The binder covers a surface of strands and adjoining loops on the sporulation protein YqfC from Caldicellulosiruptor, where hydrophobic side chains lie among lysines and glutamates. The binder is an antibody Fv, and the target sequence shown may be just one domain of the protein. Every structure here is computed, and each verdict comes from a modelled interface, with no affinity ever measured.

Target: MKKSKTLKEVIQASQVPREIITNEPRITLIGEDEVVVENHKGLILYEEGLVKINTVRHPLYIKGSGLLIKKMDEEVMVISGRIRSIEYISLNEEKEK

Starting antibody: VH: EVKLEESGGGLVQPGGSMKLSCVASRFNKKTLLINWVRQSPEKGLEWVAQIIVIEFSDATHYAESVKGRFTISRDDSKSSVYLQMNNLRAEDTGIYYCTGQSIRNWGQGTLVTVSA VL: DIVMTQAAPSVPVTPGESVSISCRSSKSLEDDDIFNTLYWFLQRPGQSPQLLIYRASERHSGVPDRFSGSGSGTAFTLRISRVEAEDVGVYYCMQVDGMKLTFGAGTKLELK

Structure prediction before any mutation:
């Protein structure tokens, strides 16, 4: 039996948006004050300056000030606040301390 | 950096009620996600309940074994999260921990003993 | 409902040697996503649990690199190289399914 990497090859050939097939996160930044994250895999860290969200990829880091979740269900998370950056890989482990 | 302290445990009879408190230290920012996890010799660690601060209405989740009997809530003005436990049973006996973000910040625990 | 199985209730080890602790999930991660929600905790005697590993292989801040996690699907392993006396305690795996957290029964690491 062939492994899961065959699915990724099919996705590229079909030109279907990757997040629909592979459950990749879709991130929408609205202005400087709202982020919508679709296809998340849960909340890892939730502070006024940092929201860390699990995904099928690496953790997603939303940094800013006054961060507050406006809505959350199993597929969608909406975060409001003053958004400073959105990063996939954190080189700043000290912010979790 | 989050410091958590549980309180409110003690001895209670089956069918009784008890309210646990989890207080964040004043050096911490508001605690926006808290889990209650309990520990017993028979079952080890067992997740109990979760509260997530949401703008209009907090999200709460419960283990199946405690649904309908336990209620998690918070009071921002006191930097506190509460676990109201009703209709207690012997199997609810254990050390109850509150945990912070990413289940990485744990308090010292408070002992709940349900015994006739 | 997920069941997390740690088949060994205890594992003896000689200080300085390496040890592996196993955890098995009743729910395959290949059914849900590529990156899993598996965590490893250590509870030392008289202490609260502490996080070691998240997402199966990511070390938490301050965790020595002699701790490493691996695995996929339903089978996961925590490896401890060059075991030290302070590594004694009970190791728990935990998996998140939706918002629910499920712990394994724990594996006690004992010095021989």
């Amino acid at each position: 039996m062939k492994k899961s990497k065959t699915l990724k090859e099919v996705i590229q050939a079909s030109q279907v948006p990757r997040e629909i097939i592979t459950n990749e996160p879709r991130i929408t930044l609205i202005g400087e004050d709202e982020v919508v994250v679709e296809n998340h895999k849960g909340l890892i860290l939730y502070e006024e300056g940092l929201v860390k969200i699990n995904t099928v990829r690496h953790p997603l880091y939303i940094k800013g000030s006054g961060l507050l979740i406006k809505k959350m269900d199993e597929e969608v998370m909406v975060i409001s606040g003053r958004i400073r950056s959105i990063e996939y890989i954190s080189l700043n482990e000290e912010k979790e301390k | 950096e989050v410091k958590l302290e549980e309180s409110g445990g003690g001895l209670v009879q089956p069918g009784g009620s008890m309210k646990l408190s989890c207080v964040a230290s004043r050096f911490n920012k508001k605690t926006l996600l808290i889990n209650w996890v309990r520990q017993s010799p028979e079952k080890g660690l067992e997740w109990v309940a979760q509260i997530i601060v949401i703008e209009f209405s907090d999200a709460t989740h419960y283990a199946e074994s405690v649904k309908g009997r336990f209620t998690i809530s918070r009071d921002d003005s006191k930097s506190s999260v509460y676990l109201q436990m009703n209709n207690l049973r012997a199997e609810d006996t254990g050390i109850y921990y509150c945990t912070g973000q990413s289940i990485r910040n744990w308090g010292q625990g408070t002992l709940v003993t349900v015994s006739a | 409902d997920i069941v997390m199985t740690q088949a060994a209730p205890s594992v003896p080890v000689t200080p300085g040697e390496s040890v592996s602790i196993s955890c098995r999930s009743s729910k395959s991660l290949e059914d849900d996503d590529i990156f899993n929600t598996l965590y490893w905790f250590l509870q030392r005697p008289g202490q609260s649990p502490q996080l070691l590993i998240y997402r199966a292989s990511e070390r938490h801040s301050g965790v020595p690199d002699r701790f490493s996690g691996s695995g996929s699907g339903t089978a996961f392993t925590l490896r401890i190289s060059r075991v030290e006396a302070e590594d004694v305690g009970v190791y728990y795996c935990m998996q998140v399914d939706g918002m629910k957290l499920t712990f394994g029964a724990g594996t006690k690491l004992e010095l021989k």

The prefixes H: and L: mark the antibody's heavy and light chains, and residues without a prefix belong to the target. Numbering runs sequentially along each chain and follows no antibody scheme. Each mutant is built on the current lead and compared with it, beginning with the starting antibody.

What does H:I54→T do in CDR-H2, where the isoleucine packs against the target's I69 and M72?

Prediction: A large loss, with no reliable binding pose. Threonine keeps the branched shape but is smaller and more polar, so it probably covers these hydrophobic strand residues less well.

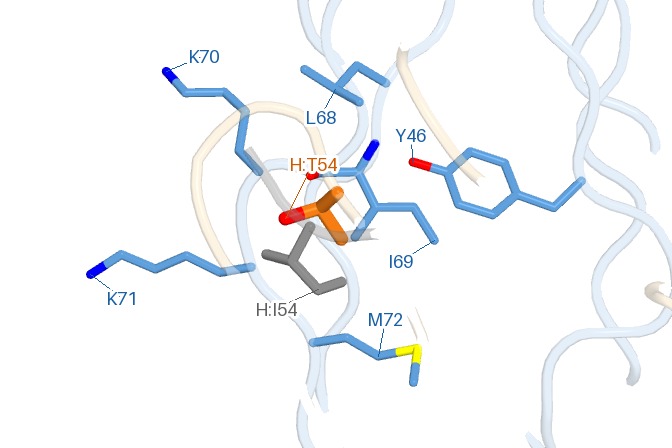
H:I54→T beside I69 and M72, with the old side chain in gray, the new one in orange and target residues in blue. The close-ups each come from a single predicted structure, whose polar contacts are dashed; the description keeps to bonds found in a majority of the models.

How does the antibody fare with L:I34→D and L:N36→E in CDR-L1, plus L:E58→D in CDR-L2? The isoleucine only grazes V56, and the other two residues make no lasting target contact.

Prediction: Affinity is higher, and this mutant becomes the current lead. L:E36 now rests against the loop residue P59, while neither aspartate holds a contact. H:L33 gains packing on Y46, although H:Q101 leaves L45, L:F35 leaves R57, and H:R104 loses its salt bridge to E96. The longer reach of glutamate may help, but the three mutations cannot be credited separately.

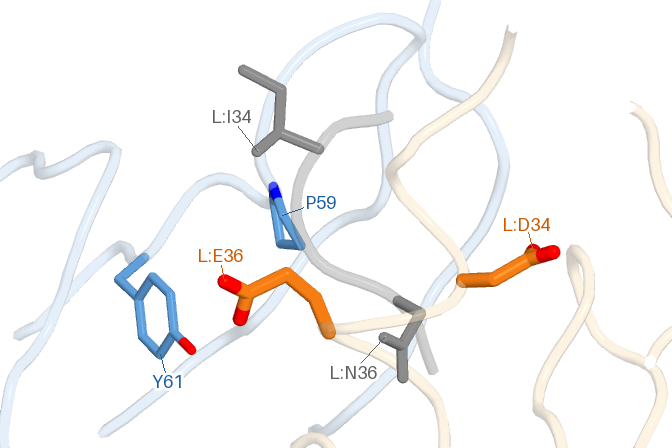
L:N36→E and L:I34→D, shown with P59 and Y61.

In CDR-H1, H:L32 lies against Y46 and E47. What follows from H:L32→E?

Prediction: The mutation is expected to hurt. The antibody adopts a different pose, in which the glutamate has no stable partner. A leucine fitted against the tyrosine ring has given way to a charge that E47 would plausibly repel.

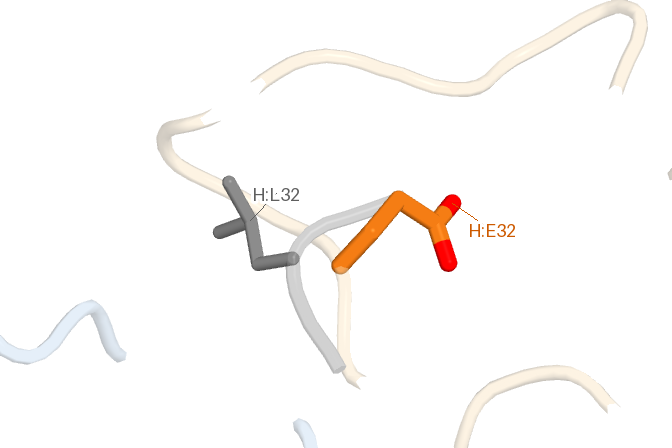
H:L32→E, with no target residue near enough to be drawn.

Suppose H:I52→L, H:E55→I and L:R55→H are made together. H:I52 packs against L43, Y46 and M72. H:E55 lies along L68 and K70 and shares a backbone hydrogen bond with I69, while L:R55 hydrogen-bonds to Y61. What happens?

Prediction: Affinity is much lower, and the model cannot place the antibody with confidence. Leucine branches differently from isoleucine, the acid beside K70 is gone, and histidine has less reach than arginine. Any of these could be responsible.

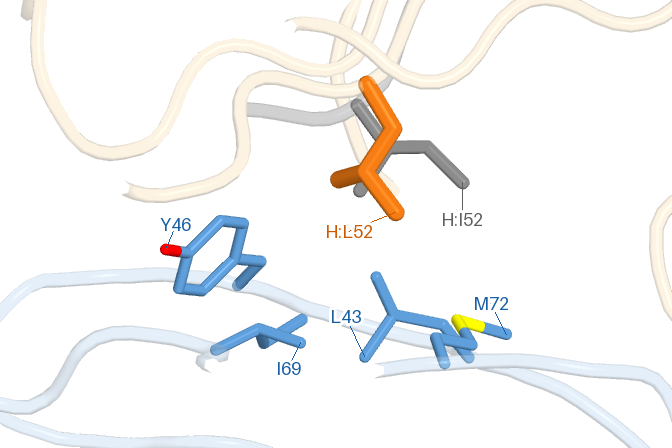
H:I52→L among L43, Y46, I69 and M72.

The framework residue L:Y54 brushes E93 and E94. What is the effect of L:Y54→K?

Prediction: A loss. The pose shifts, the lysine finds no steady contact, and H:L33 comes off Y46. Nearby acids do not guarantee a salt bridge, and the tyrosine may have supported the surrounding loops in a way that a flexible lysine cannot.

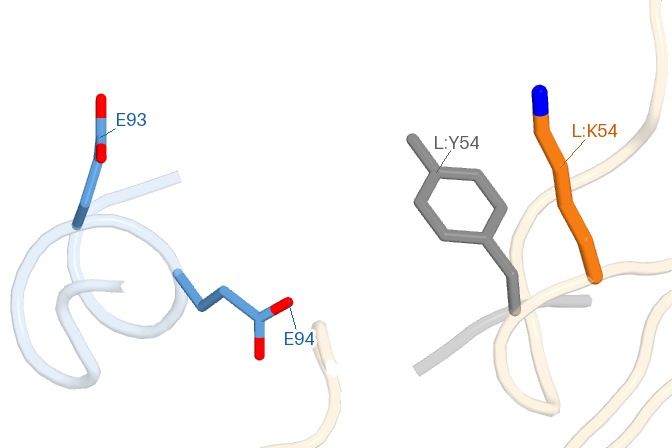
L:Y54→K near E93 and E94.

What about H:K29→R and H:L32→S in CDR-H1, combined with H:R104→F in CDR-H3? H:K29 only skims E47, H:L32 packs on Y46 and E47, and H:R104 lightly touches L45 and E93.

Prediction: Together they are expected to hurt. H:R29 forms a salt bridge with E47 and H:L33 gains contact with L43, but the serine keeps only Y46 and the phenylalanine holds nothing. H:S102 also loses its hydrogen bond to the backbone of I44. The lost contacts may outweigh the new ion pair, though no single mutation can be blamed.

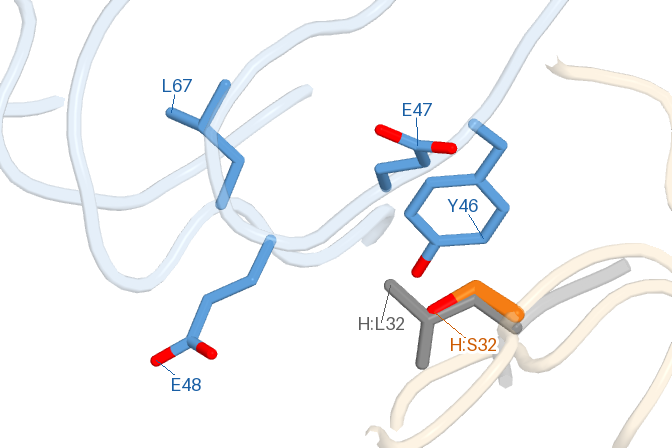
H:L32→S beside Y46, E47, E48 and L67.

H:E55 runs alongside L68 and K70, with its backbone bonded to that of I69. How does the charge reversal H:E55→R turn out?

Prediction: Affinity falls sharply. The pose shifts, yet arginine preserves both the packing and the backbone bond. It also brings a positive charge close to K70, so repulsion is the likely cause. The same neighbors can make a very different interface when the charge changes.

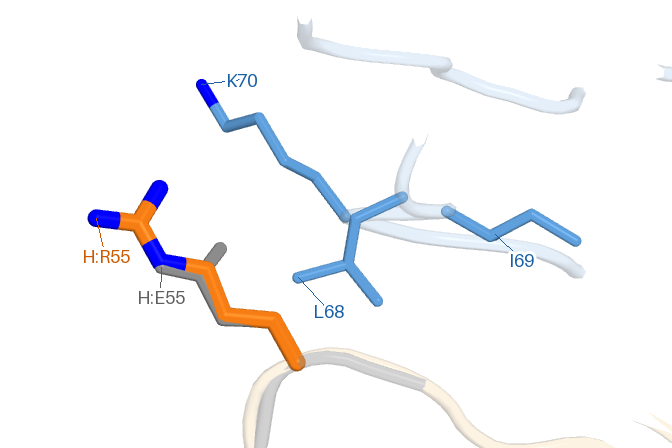
H:E55→R next to L68, I69 and K70.

What if the leucine against Y46 and E47 is exchanged for another hydrophobic residue, as in H:L32→V?

Prediction: A large loss, and no dependable pose emerges. Valine is shorter and branches closer to the backbone, so it may fail to reach the surface that leucine covers. Hydrophobicity alone seems insufficient here.

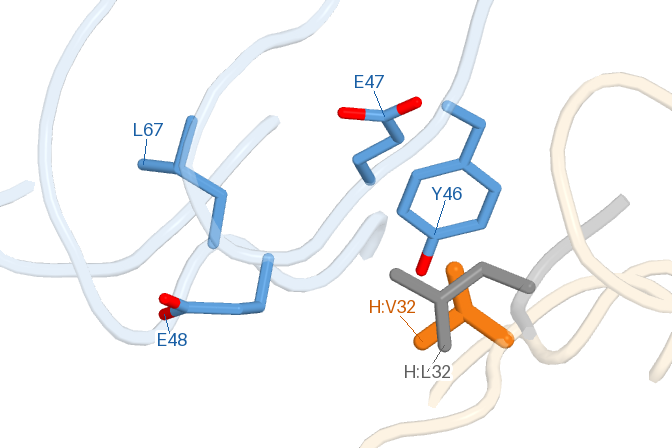
H:L32→V with Y46, E47, E48 and L67.

How does H:L32→F do in company with L:Y54→R and L:S61→H? The leucine again starts on Y46 and E47, the tyrosine is at the fringe of E93 and E94, and the CDR-L2 serine has no regular contact in the current lead.

Prediction: This combination is expected to hurt badly, leaving the binding pose unresolved. Phenylalanine could be too bulky for the leucine's place, but the two light-chain mutations make that uncertain.

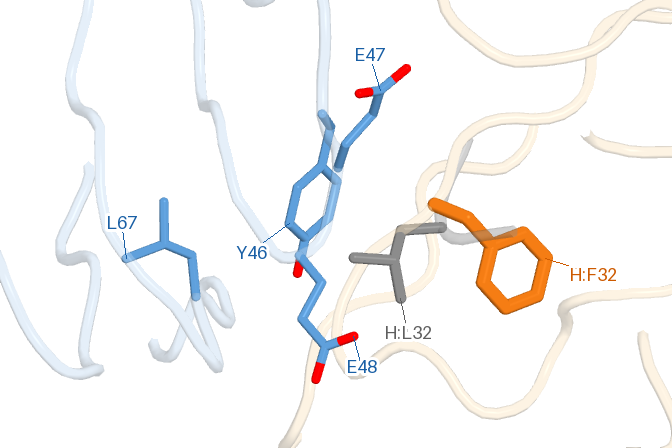
H:L32→F in the neighborhood of Y46 and E47.

And what does L:Y54→R do alone, replacing the tyrosine that just reaches E93 and E94?

Prediction: Affinity is lower. The arginine packs against E96, and H:Q101 gains contact with L45 and a hydrogen bond to the Y46 backbone. Meanwhile H:L33 loses Y46, and H:S102 loses its bond to I44. As with lysine, a positive residue appears to disturb the wider interface without forming a salt bridge. This loss is milder than that of the triple mutant, suggesting that H:L32→F, L:S61→H or both added to the damage there.

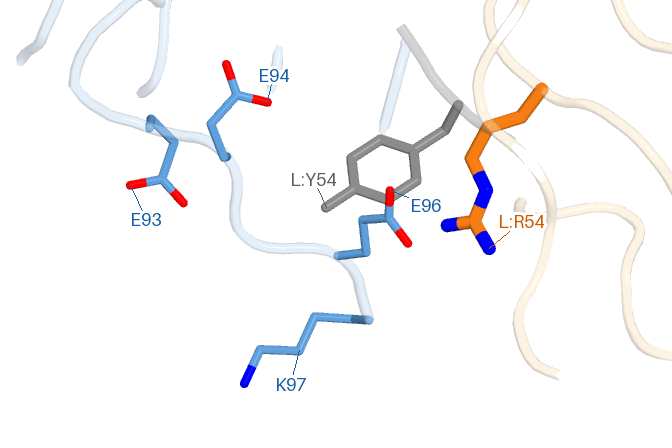
L:Y54→R with E93, E94, E96 and K97.

Consider H:K29→F, H:F56→Y and H:R104→G. The lysine has only a glancing contact with E47, as does the arginine with L45 and E93, and the CDR-H2 phenylalanine has no settled partner. Where does this mutant land?

Prediction: Far below the current lead in affinity. The pose shifts, H:Y56 just grazes K70, and neither H:F29 nor H:G104 engages the target. The H:L33 contact with Y46 and the H:S102 bond to I44 both disappear. Removing two positive charges near target glutamates may matter, and glycine may loosen CDR-H3, but these effects cannot be separated.

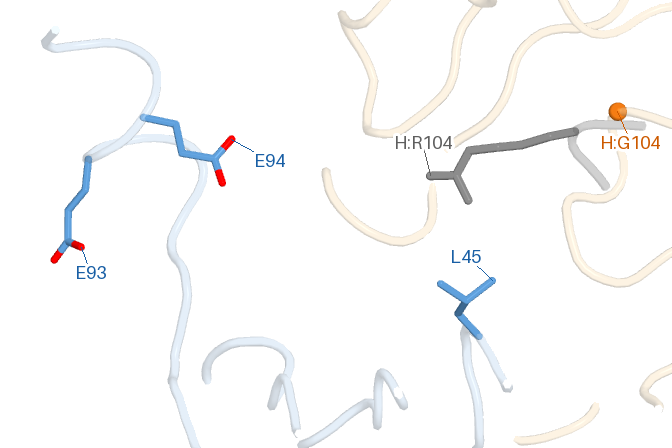
H:R104→G near L45, E93 and E94.

In CDR-L3, L:M99 sits against G42, L43 and M72. What comes of L:M99→Q?

Prediction: A gain, making this mutant the current lead. Glutamine still packs on L43 and M72 and adds a hydrogen bond to the L43 backbone. It is about as long as methionine, so it can probably fill the same space while offering a polar tip. The gain comes even though H:L33 loses contact with Y46.

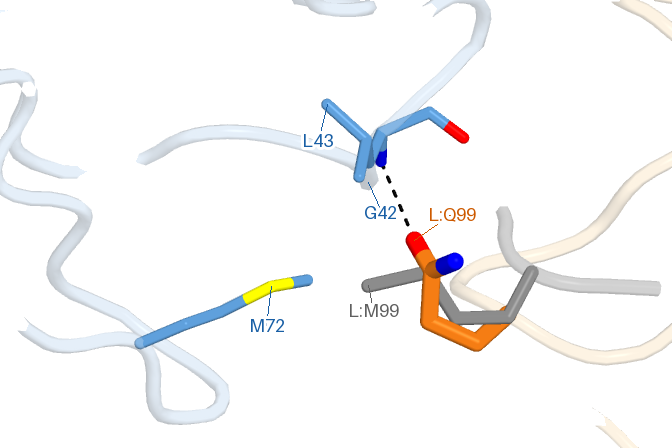
L:M99→Q beside G42, L43 and M72.

With L:Q99 and the earlier light-chain mutations in place, H:I54 packs against I69 and K70. How does H:I54→T fare in this setting?

Prediction: It is expected to hurt, though less severely than in the starting antibody. Threonine keeps I69 but loses K70, and a salt bridge appears between L:E36 and K52. The improved interface may tolerate the mutation better, yet both comparisons favor the larger, nonpolar isoleucine.

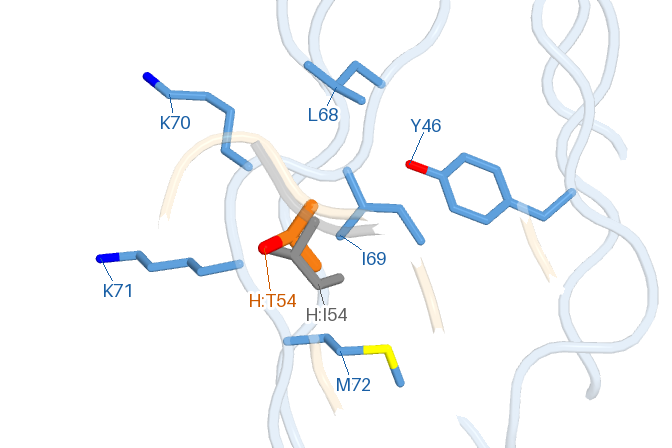
H:I54→T alongside I69, K70 and M72.

What results from H:L32→G, H:I52→L and L:E36→R together? These replace the residue on Y46 and E47, the one on L43, Y46 and M72, and the one on P59, respectively.

Prediction: Affinity drops steeply, with no convincing pose. Glycine removes a packing side chain, leucine reshapes another, and arginine reverses a charge in CDR-L1. Both mutants carrying H:I52→L fare very poorly, but each has other mutations, so its own cost remains unknown.

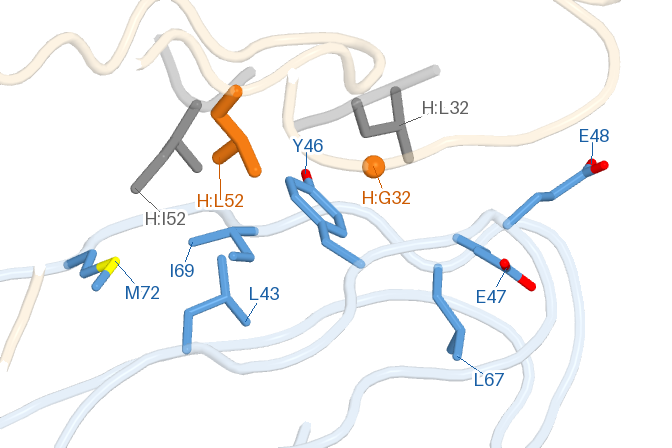
H:I52→L and H:L32→G around L43, Y46, E47 and M72.

L:G98 in CDR-L3 makes only faint contact with K41 and G42. What does adding a side chain through L:G98→L do?

Prediction: A loss. Leucine packs on K41 and forms a backbone-to-backbone hydrogen bond with it, but the pose shifts. The new contacts do not explain the result. Glycine may permit a loop shape or a close approach that leucine disturbs.

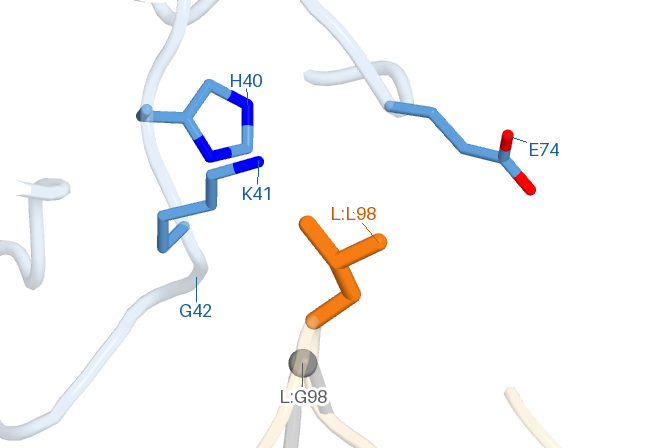
L:G98→L near H40, K41 and G42.

In the same loop, L:V96 has no consistent contact with the target. How does L:V96→L change things?

Prediction: The mutation is expected to help, and it joins the current lead. Leucine reaches I44, and L:T37 now packs there as well. The extra carbon probably closes a gap beside this hydrophobic strand residue.

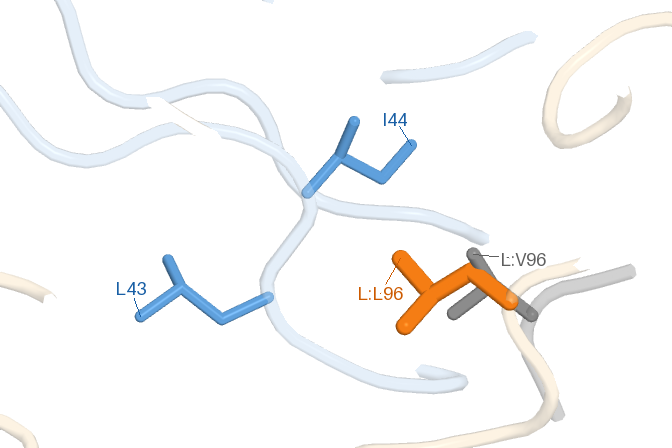
L:V96→L next to L43 and I44.

This mutant is the best design overall, with a confidently modelled interface and a large predicted gain over the start. It carries L:I34→D, L:N36→E, L:E58→D, L:V96→L and L:M99→Q, with the heavy chain unchanged.

Final antibody: VH: EVKLEESGGGLVQPGGSMKLSCVASRFNKKTLLINWVRQSPEKGLEWVAQIIVIEFSDATHYAESVKGRFTISRDDSKSSVYLQMNNLRAEDTGIYYCTGQSIRNWGQGTLVTVSA VL: DIVMTQAAPSVPVTPGESVSISCRSSKSLEDDDDFETLYWFLQRPGQSPQLLIYRASDRHSGVPDRFSGSGSGTAFTLRISRVEAEDVGVYYCMQLDGQKLTFGAGTKLELK

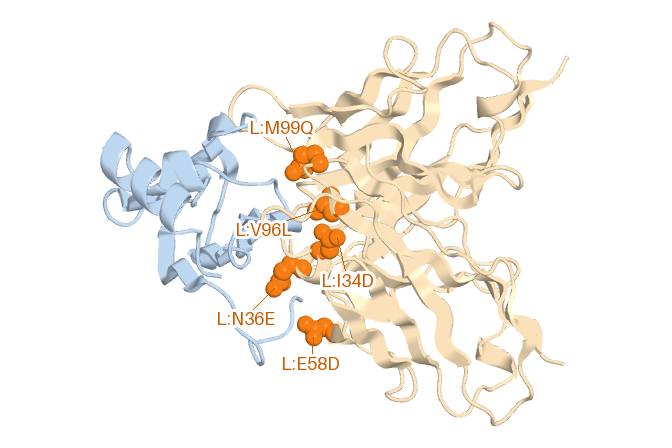
The whole final complex, with the target in pale blue, the antibody in pale orange and the side chains that differ from the start as orange spheres.

For this target, the predictions favor closely fitted hydrophobic side chains on the strands: leucine at H:32 against Y46 and E47, isoleucine at H:54 against I69 and K70, and leucine at L:96 against I44. The best design also keeps H:I52 against L43, Y46 and M72. Around this packing, the target's backbone offers hydrogen bonds, with L43 bonding to L:Q99, I44 to H:S102, Y46 to H:V53 and I69 to H:E55.

Among the charged residues, the predictions prefer glutamate to arginine at H:55, beside K70. The final model also pairs both H:K29 and H:R104 with E47 and places L:E36 on P59, although none of these was changed alone. They argue against a shorter or acidic residue at H:32, threonine at H:54, a positive residue in place of L:Y54, and leucine in place of L:G98. New contacts are favored when they leave the antibody's overall fit intact.